# A nanobody interface with an SH3 domain-containing protein

The target is an SH3 domain-containing protein: MRSVVWGRGAVVAALSAGALALATGSASAAAAIPVTTDFGPSVYRTAHTRDGKVGVLDLRAGDSIVADCWDRGDNINNRGNVWYHTLSERYGTSIGQELFVEGWTYGAYIDGNQAFHEGTVPEC

The starting binder is a nanobody, numbered sequentially along its chain: QLQLVESGGGLVQAGGSLRLSCTASGSTSVMGWFRQGPGKEREFVAVINTDTGNTYYVDSVKGRFTISRDNAKNTLYLQMNSLKSEDTAVYYCAADRRGRPRTFYWGKGTRVTVSS

All structures and binding outcomes here are computed predictions, not assay results.

## The charged contacts and the hydrophobic loops

For the Asp96Val and Arg100Ser mutant, predicted binding strength shrinks sharply. In the starting design, our baseline, binder Asp96 forms a salt bridge with target Arg60, and binder Arg100 hydrogen-bonds to the backbone of target Asp38. The edits remove both charges, and no reliable pose emerges.

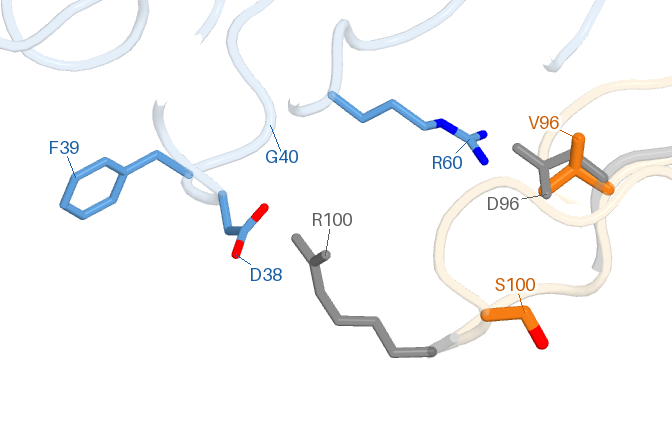
Asp96Val and Arg100Ser laid onto the earlier pose near target Asp38 and Arg60, with old side chains gray, new ones orange and target residues blue. Here and below, any dashes link polar atoms that lie close in one sampled model; only those that persist from model to model count as bonds in the text.

The predicted effect of Tyr56Lys with Arg102Gln, judged against the baseline, is a large reduction in binding. Binder Tyr56 lies against target Leu99, Phe100 and Val101 and hydrogen-bonds to the Phe100 backbone, while binder Arg102 forms a salt bridge with target Asp58. Lysine seems ill suited to that hydrophobic patch, but the mutant's position is too uncertain to tell.

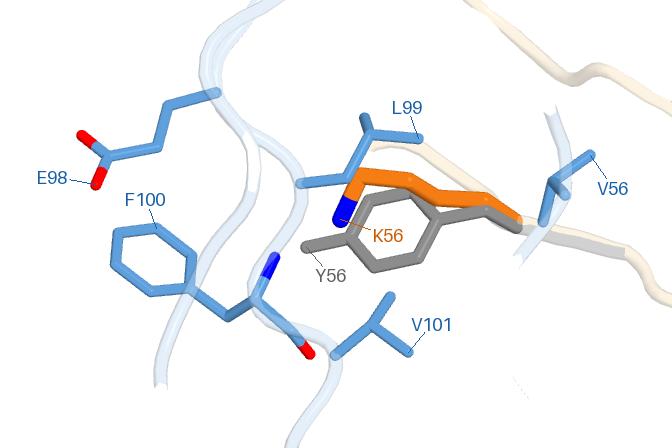
Tyr56Lys beside target Leu99, Phe100 and Val101.

In the presence of Asn49Trp, Thr55Val and Phe104Met, modelled binding appears greatly diminished. In the baseline, Asn49 hydrogen-bonds to the backbone of target Val56, which binder Thr55 only grazes, and binder Phe104 rests on target Ile95. The mutant has no dependable pose, perhaps because tryptophan crowds a close backbone contact.

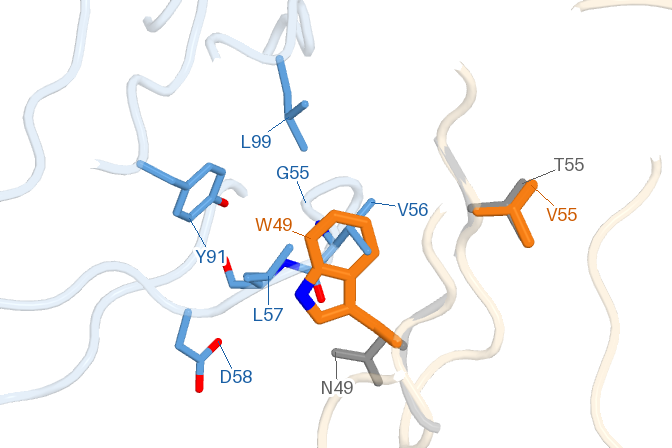
Asn49Trp and Thr55Val near target Gly55, Val56 and Leu57.

Tyr56Ile, Arg100His and Arg102Leu are predicted to weaken binding severely. The binder adopts a different pose: Ile56 meets target Val56 and Tyr91, His100 finds no lasting partner, and Leu102 trades target Asp58 and Arg60 for Phe39, Pro41 and Tyr109. New hydrophobic contacts apparently do not make up for the original arrangement.

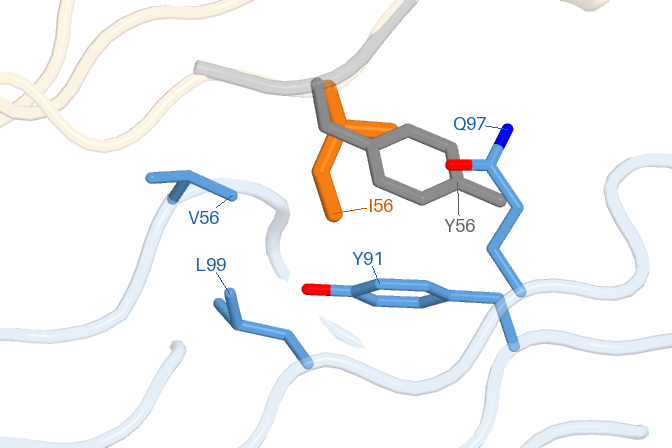
Tyr56Ile with target Val56, Tyr91 and Leu99.

Swap in Val30Leu, Thr55Val and Thr103Gln and the nanobody ends up a far weaker binder in the prediction. Its Val30 originally touches target Leu57, while the two threonines merely brush target Val56 and Arg60. With no trustworthy mutant pose, these modest contacts leave the loss unexplained.

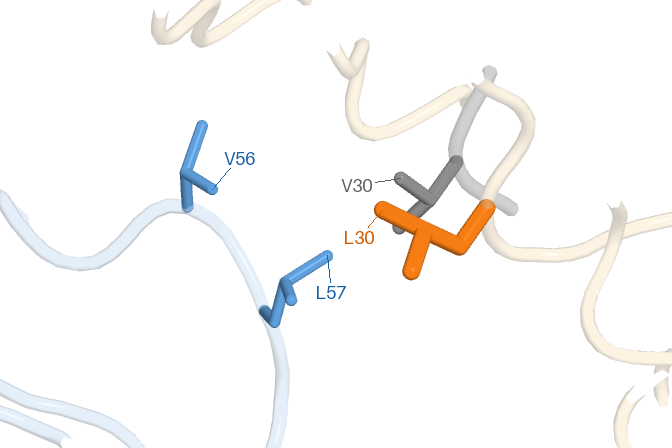
Val30Leu beside target Val56 and Leu57.

For the Tyr56Met, Asp96Trp and Phe104Ile mutant, computed binding strength falls steeply. Binder Met56 touches target Val56 and Leu99 but loses Phe100 and Val101. Binder Trp96 exchanges the salt bridge for packing against target Leu57 and Ile95. Binder position 104 moves from target Ile95 to Ser94, and binder Val47 loses target Leu57.

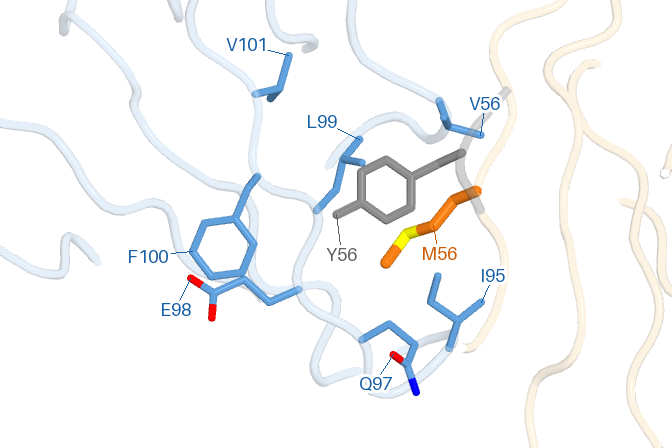
Tyr56Met among target Val56, Leu99, Phe100 and Val101.

The expected effect of Asp96Leu, Arg100Asp and Arg102Asp on binding is an improvement. Binder Arg102, although paired with target Asp58, sits close to the like charge of target Arg60. Asp102 forms a salt bridge with that arginine instead, plausibly turning repulsion into attraction. Binder Leu96 and Asp100 make no persistent contact, and binder Phe104 gains target Leu57. No edit is tested alone, and all three enter the new baseline.

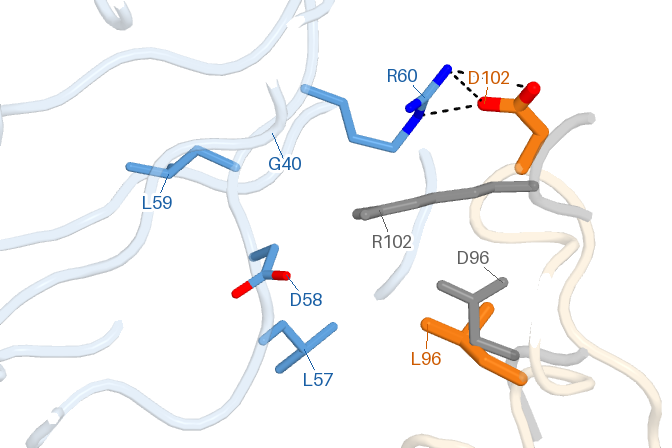
Arg102Asp and Asp96Leu near target Leu57, Asp58 and Arg60.

## Along target Lys53 to Leu57 and the neighbouring patches

With Asn54Leu, Tyr56Trp and Asp102Gln present, predicted binding appears much diminished. Binder Leu54 still touches target Val54 but cannot make asparagine's hydrogen bonds to the Lys53 and Gly55 backbone. Binder Trp56 keeps only target Leu99, and binder Gln102 meets target Arg60 without a salt bridge. The pose shifts, separating binder Val47 from target Leu57 and binder Phe104 from target Ile95.

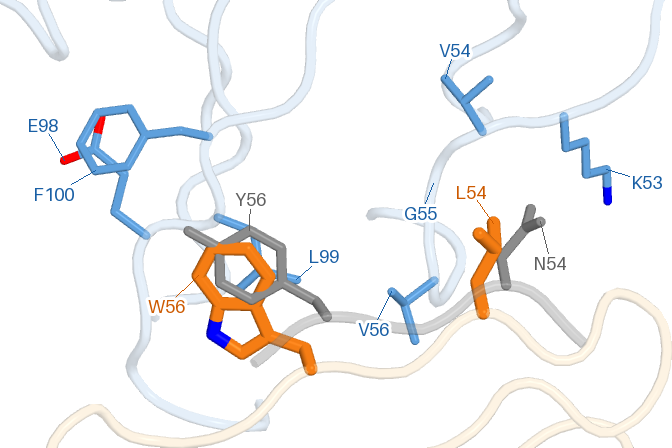
Tyr56Trp and Asn54Leu with target Lys53, Val54 and Leu99.

Asn49Trp, Asn54Tyr and Asp102Glu greatly weaken modelled binding. Both binder asparagines bond to the target backbone in the baseline, where large rings may not fit. Glutamate keeps the charge that pairs with target Arg60, but the mutant cannot be placed reliably.

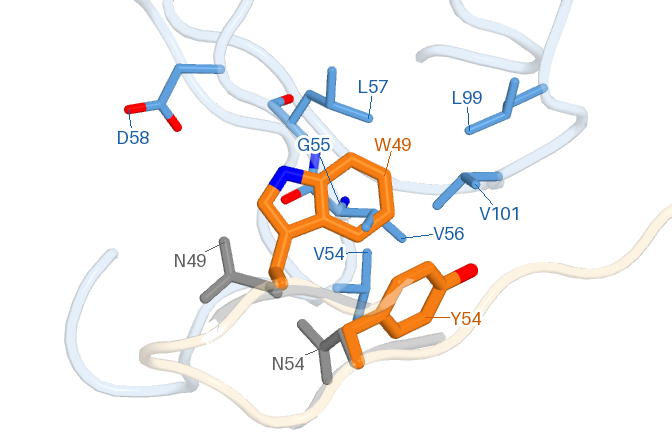
Asn49Trp and Asn54Tyr along target Val54, Gly55 and Val56.

Introduce Asn54Asp and Leu96Ile and the nanobody is expected to bind far more weakly. Binder Leu96 has no stable contact to lose, whereas Asn54 bonds to the target backbone. Aspartate lacks asparagine's hydrogen-bond donor, a possible cause, though no clear pose confirms it.

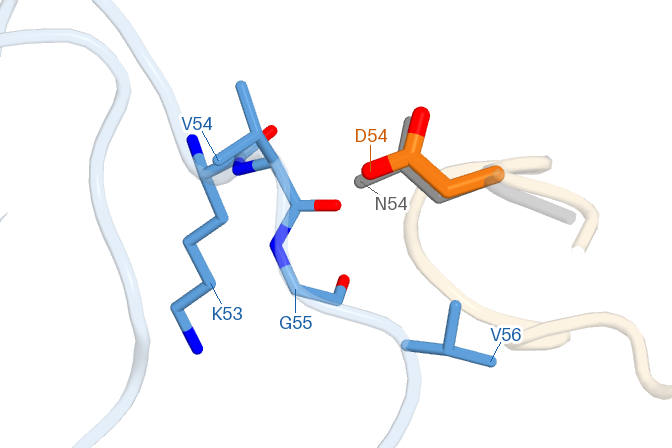
Asn54Asp beside target Lys53, Val54 and Gly55.

For the Tyr56Trp and Phe104Ala mutant, predicted binding strength drops a long way. The baseline's Phe104 spans target Leu57, Ser94 and Ile95, which alanine is probably too small to do, and tryptophan changes the ring facing target Leu99 to Val101. The binding pose becomes uncertain.

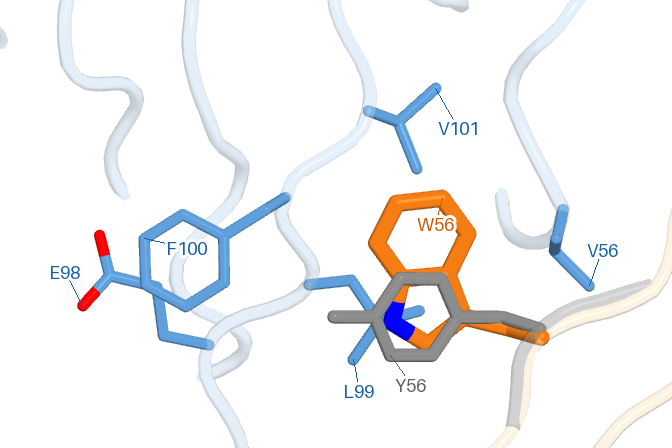
Tyr56Trp near target Leu99, Phe100 and Val101.

The computed effect of Val47Tyr with Pro101Gln is a large reduction in binding. In the baseline, Val47 sits against target Val56 and Leu57, and Pro101 against target Arg60. Tyrosine may overfill the valine's space, but there is no convincing pose to inspect.

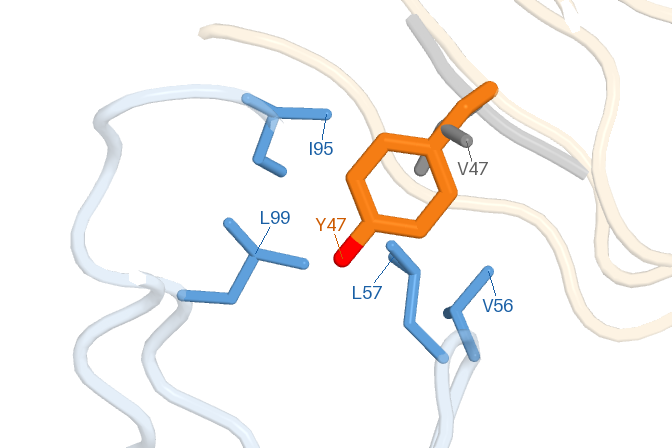
Val47Tyr among target Val56, Leu57 and Ile95.

In the presence of Ile48Leu, Tyr56Val and Leu96Thr, modelled binding appears sharply diminished. Binder positions 48 and 96 hardly engage the target, so suspicion falls on losing the tyrosine's packing and its hydrogen bond to target Phe100. The mutant's placement is unresolved.

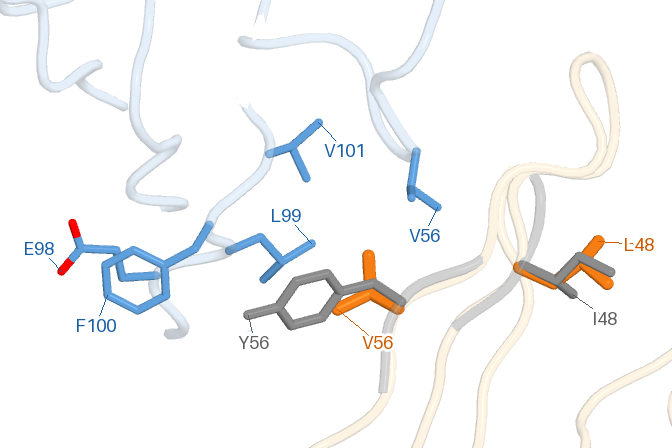
Tyr56Val and Ile48Leu with target Val56, Leu99 and Phe100.

Val47Ile, Asn49Met and Tyr56Phe are predicted to weaken binding greatly. The edits enlarge a side chain facing target Val56 and Leu57, and remove the amide and hydroxyl from two binder residues that bond to the target backbone. Those polar groups may help locate the binder, which here finds no definite pose.

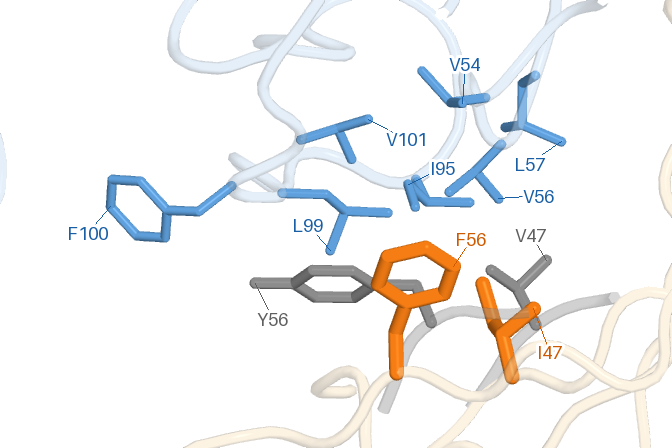
Tyr56Phe and Val47Ile near target Val56, Leu57 and Phe100.

Swap in Val47Phe, Asn54Trp and Pro101Trp and the result is a much weaker predicted binder. Large rings replace compact residues that contact the target between Lys53 and Arg60. Crowding is a reasonable guess, since no well-defined complex results.

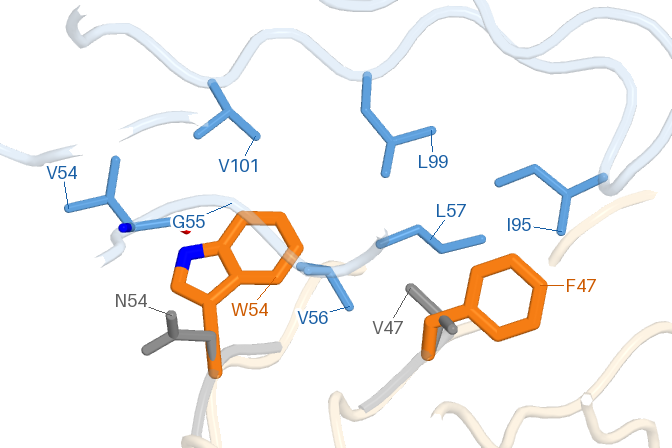
Asn54Trp and Val47Phe beside target Val54, Val56 and Leu57.

## Around target Leu57 and Arg60

For the Ile48Thr and Leu96Asp mutant, expected binding strength shrinks drastically. Binder Ile48 only skims target Val56, Leu96 has no regular partner, and the new pose is unclear, so contacts offer little explanation. The restored Asp96 might be disfavored now that its loop also carries Asp100 and Asp102.

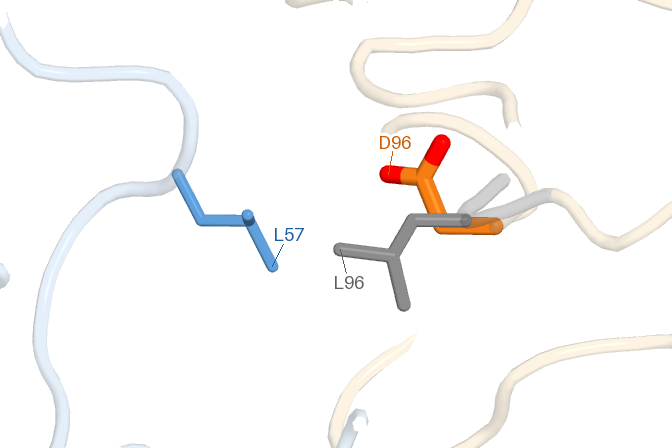
Leu96Asp near target Leu57.

Judged against the baseline, the predicted effect of Ser29Ile, Arg97Leu and Pro101Tyr is an improvement in binding. Binder Ile29 reaches target Leu57, where serine had no lasting contact. Binder Tyr101 keeps proline's packing against target Arg60, adds a backbone hydrogen bond to it and also covers Leu57, so better burial of that leucine may help. Binder position 97 stays unengaged.

Elsewhere, binder Leu96 gains target Ser94, while binder Phe34, Val47 and Asn49 lose packing against target Ile95, Leu57 and Val56, respectively. All three edits join the baseline.

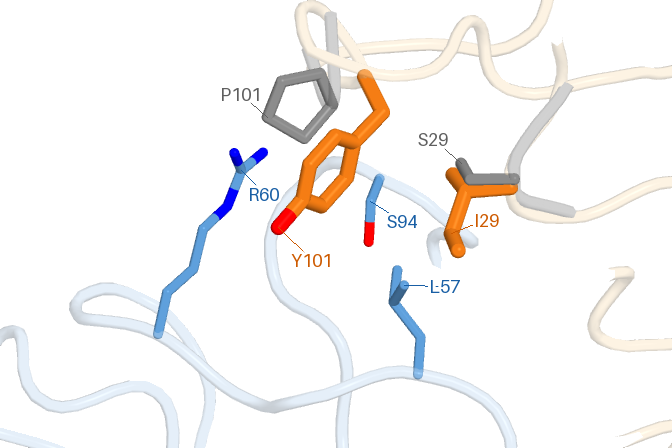
Pro101Tyr and Ser29Ile with target Leu57, Arg60 and Ser94.

With Asn49Ser and Tyr101Ile, computed binding appears greatly diminished. Binder Ser49 preserves the hydrogen bond to target Val56 and packs against it. Binder Ile101 still touches target Arg60 but loses the backbone bond and target Leu57, and binder Leu96 leaves target Ser94. This suggests that losing the tyrosine is the costlier change.

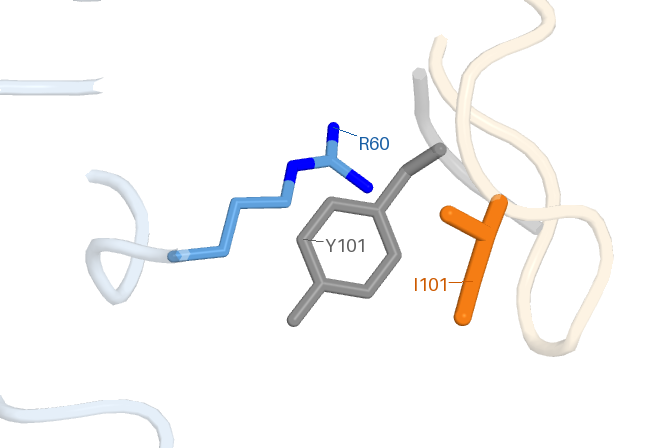
Tyr101Ile beside target Arg60.

## The target segment from Lys53 to Val56

Asn54Ile and Thr55Met strengthen predicted binding. Binder Ile54 gives up the hydrogen bonds to the target backbone and instead lies along target Lys53, Val54, Gly55 and Val56, so broader packing may compensate. Binder Met55, like threonine, only grazes Val56. Binder Asn49 regains its packing there, while binder Ile29 loses target Leu57. Leucine at position 54 appeared in a far poorer mutant, which could reflect its shape or its companion edits. Both new edits are kept.

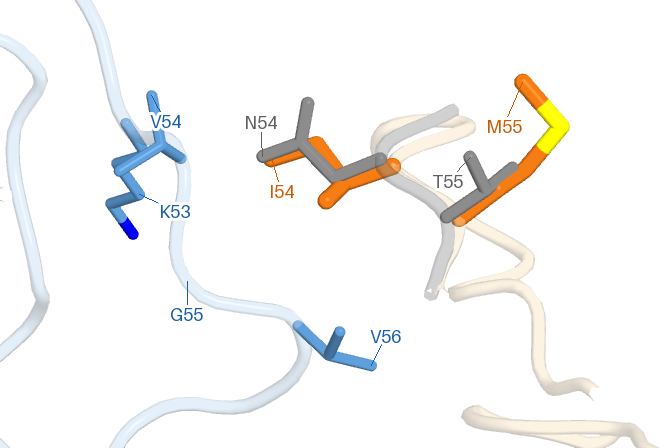
Asn54Ile and Thr55Met along target Lys53 to Val56.

## The whole interface

The best design carries Ser29Ile, Asn54Ile, Thr55Met, Asp96Leu, Arg97Leu, Arg100Asp, Pro101Tyr and Arg102Asp. It has a confidently modelled interface and is predicted to bind far better than the starting nanobody.

Its sequence is: QLQLVESGGGLVQAGGSLRLSCTASGSTIVMGWFRQGPGKEREFVAVINTDTGIMYYVDSVKGRFTISRDNAKNTLYLQMNSLKSEDTAVYYCAALLRGDYDTFYWGKGTRVTVSS

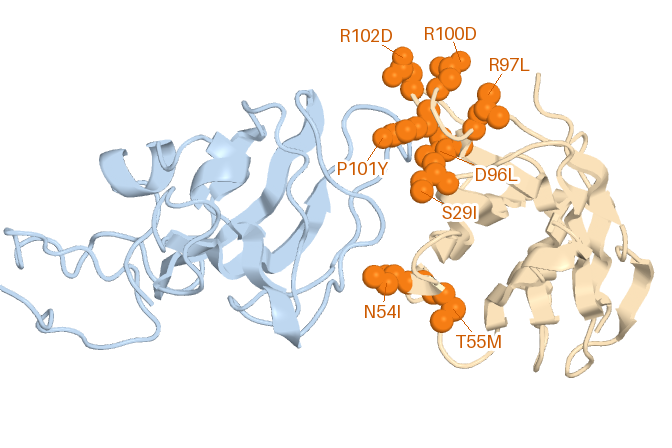
The final complex, with the target pale blue, the binder pale orange and side chains that differ from the start as orange spheres.

The predictions favor a binder that covers the target's hydrophobic loops and adds a few well-placed polar contacts. Around target Arg60, they favor aspartate at binder position 102, which makes the salt bridge and a backbone hydrogen bond with target Ser94, and tyrosine at 101, which also reaches target Leu57. Along target Lys53 to Val56, they favor isoleucine at binder position 54, compact valine at 47 and a small hydrogen-bonding side chain at 49. Binder Tyr56 serves the target's Leu99 to Val101 patch, while binder Val30, Leu96 and Phe104 supply nonpolar packing around target Leu57, Ser94 and Ile95.

The predictions argue against replacing binder Tyr56 or Phe104, placing large rings at binder positions 47, 49 or 54, or setting a positive charge beside target Arg60. Because every mutant combines edits, each of these preferences remains an inference.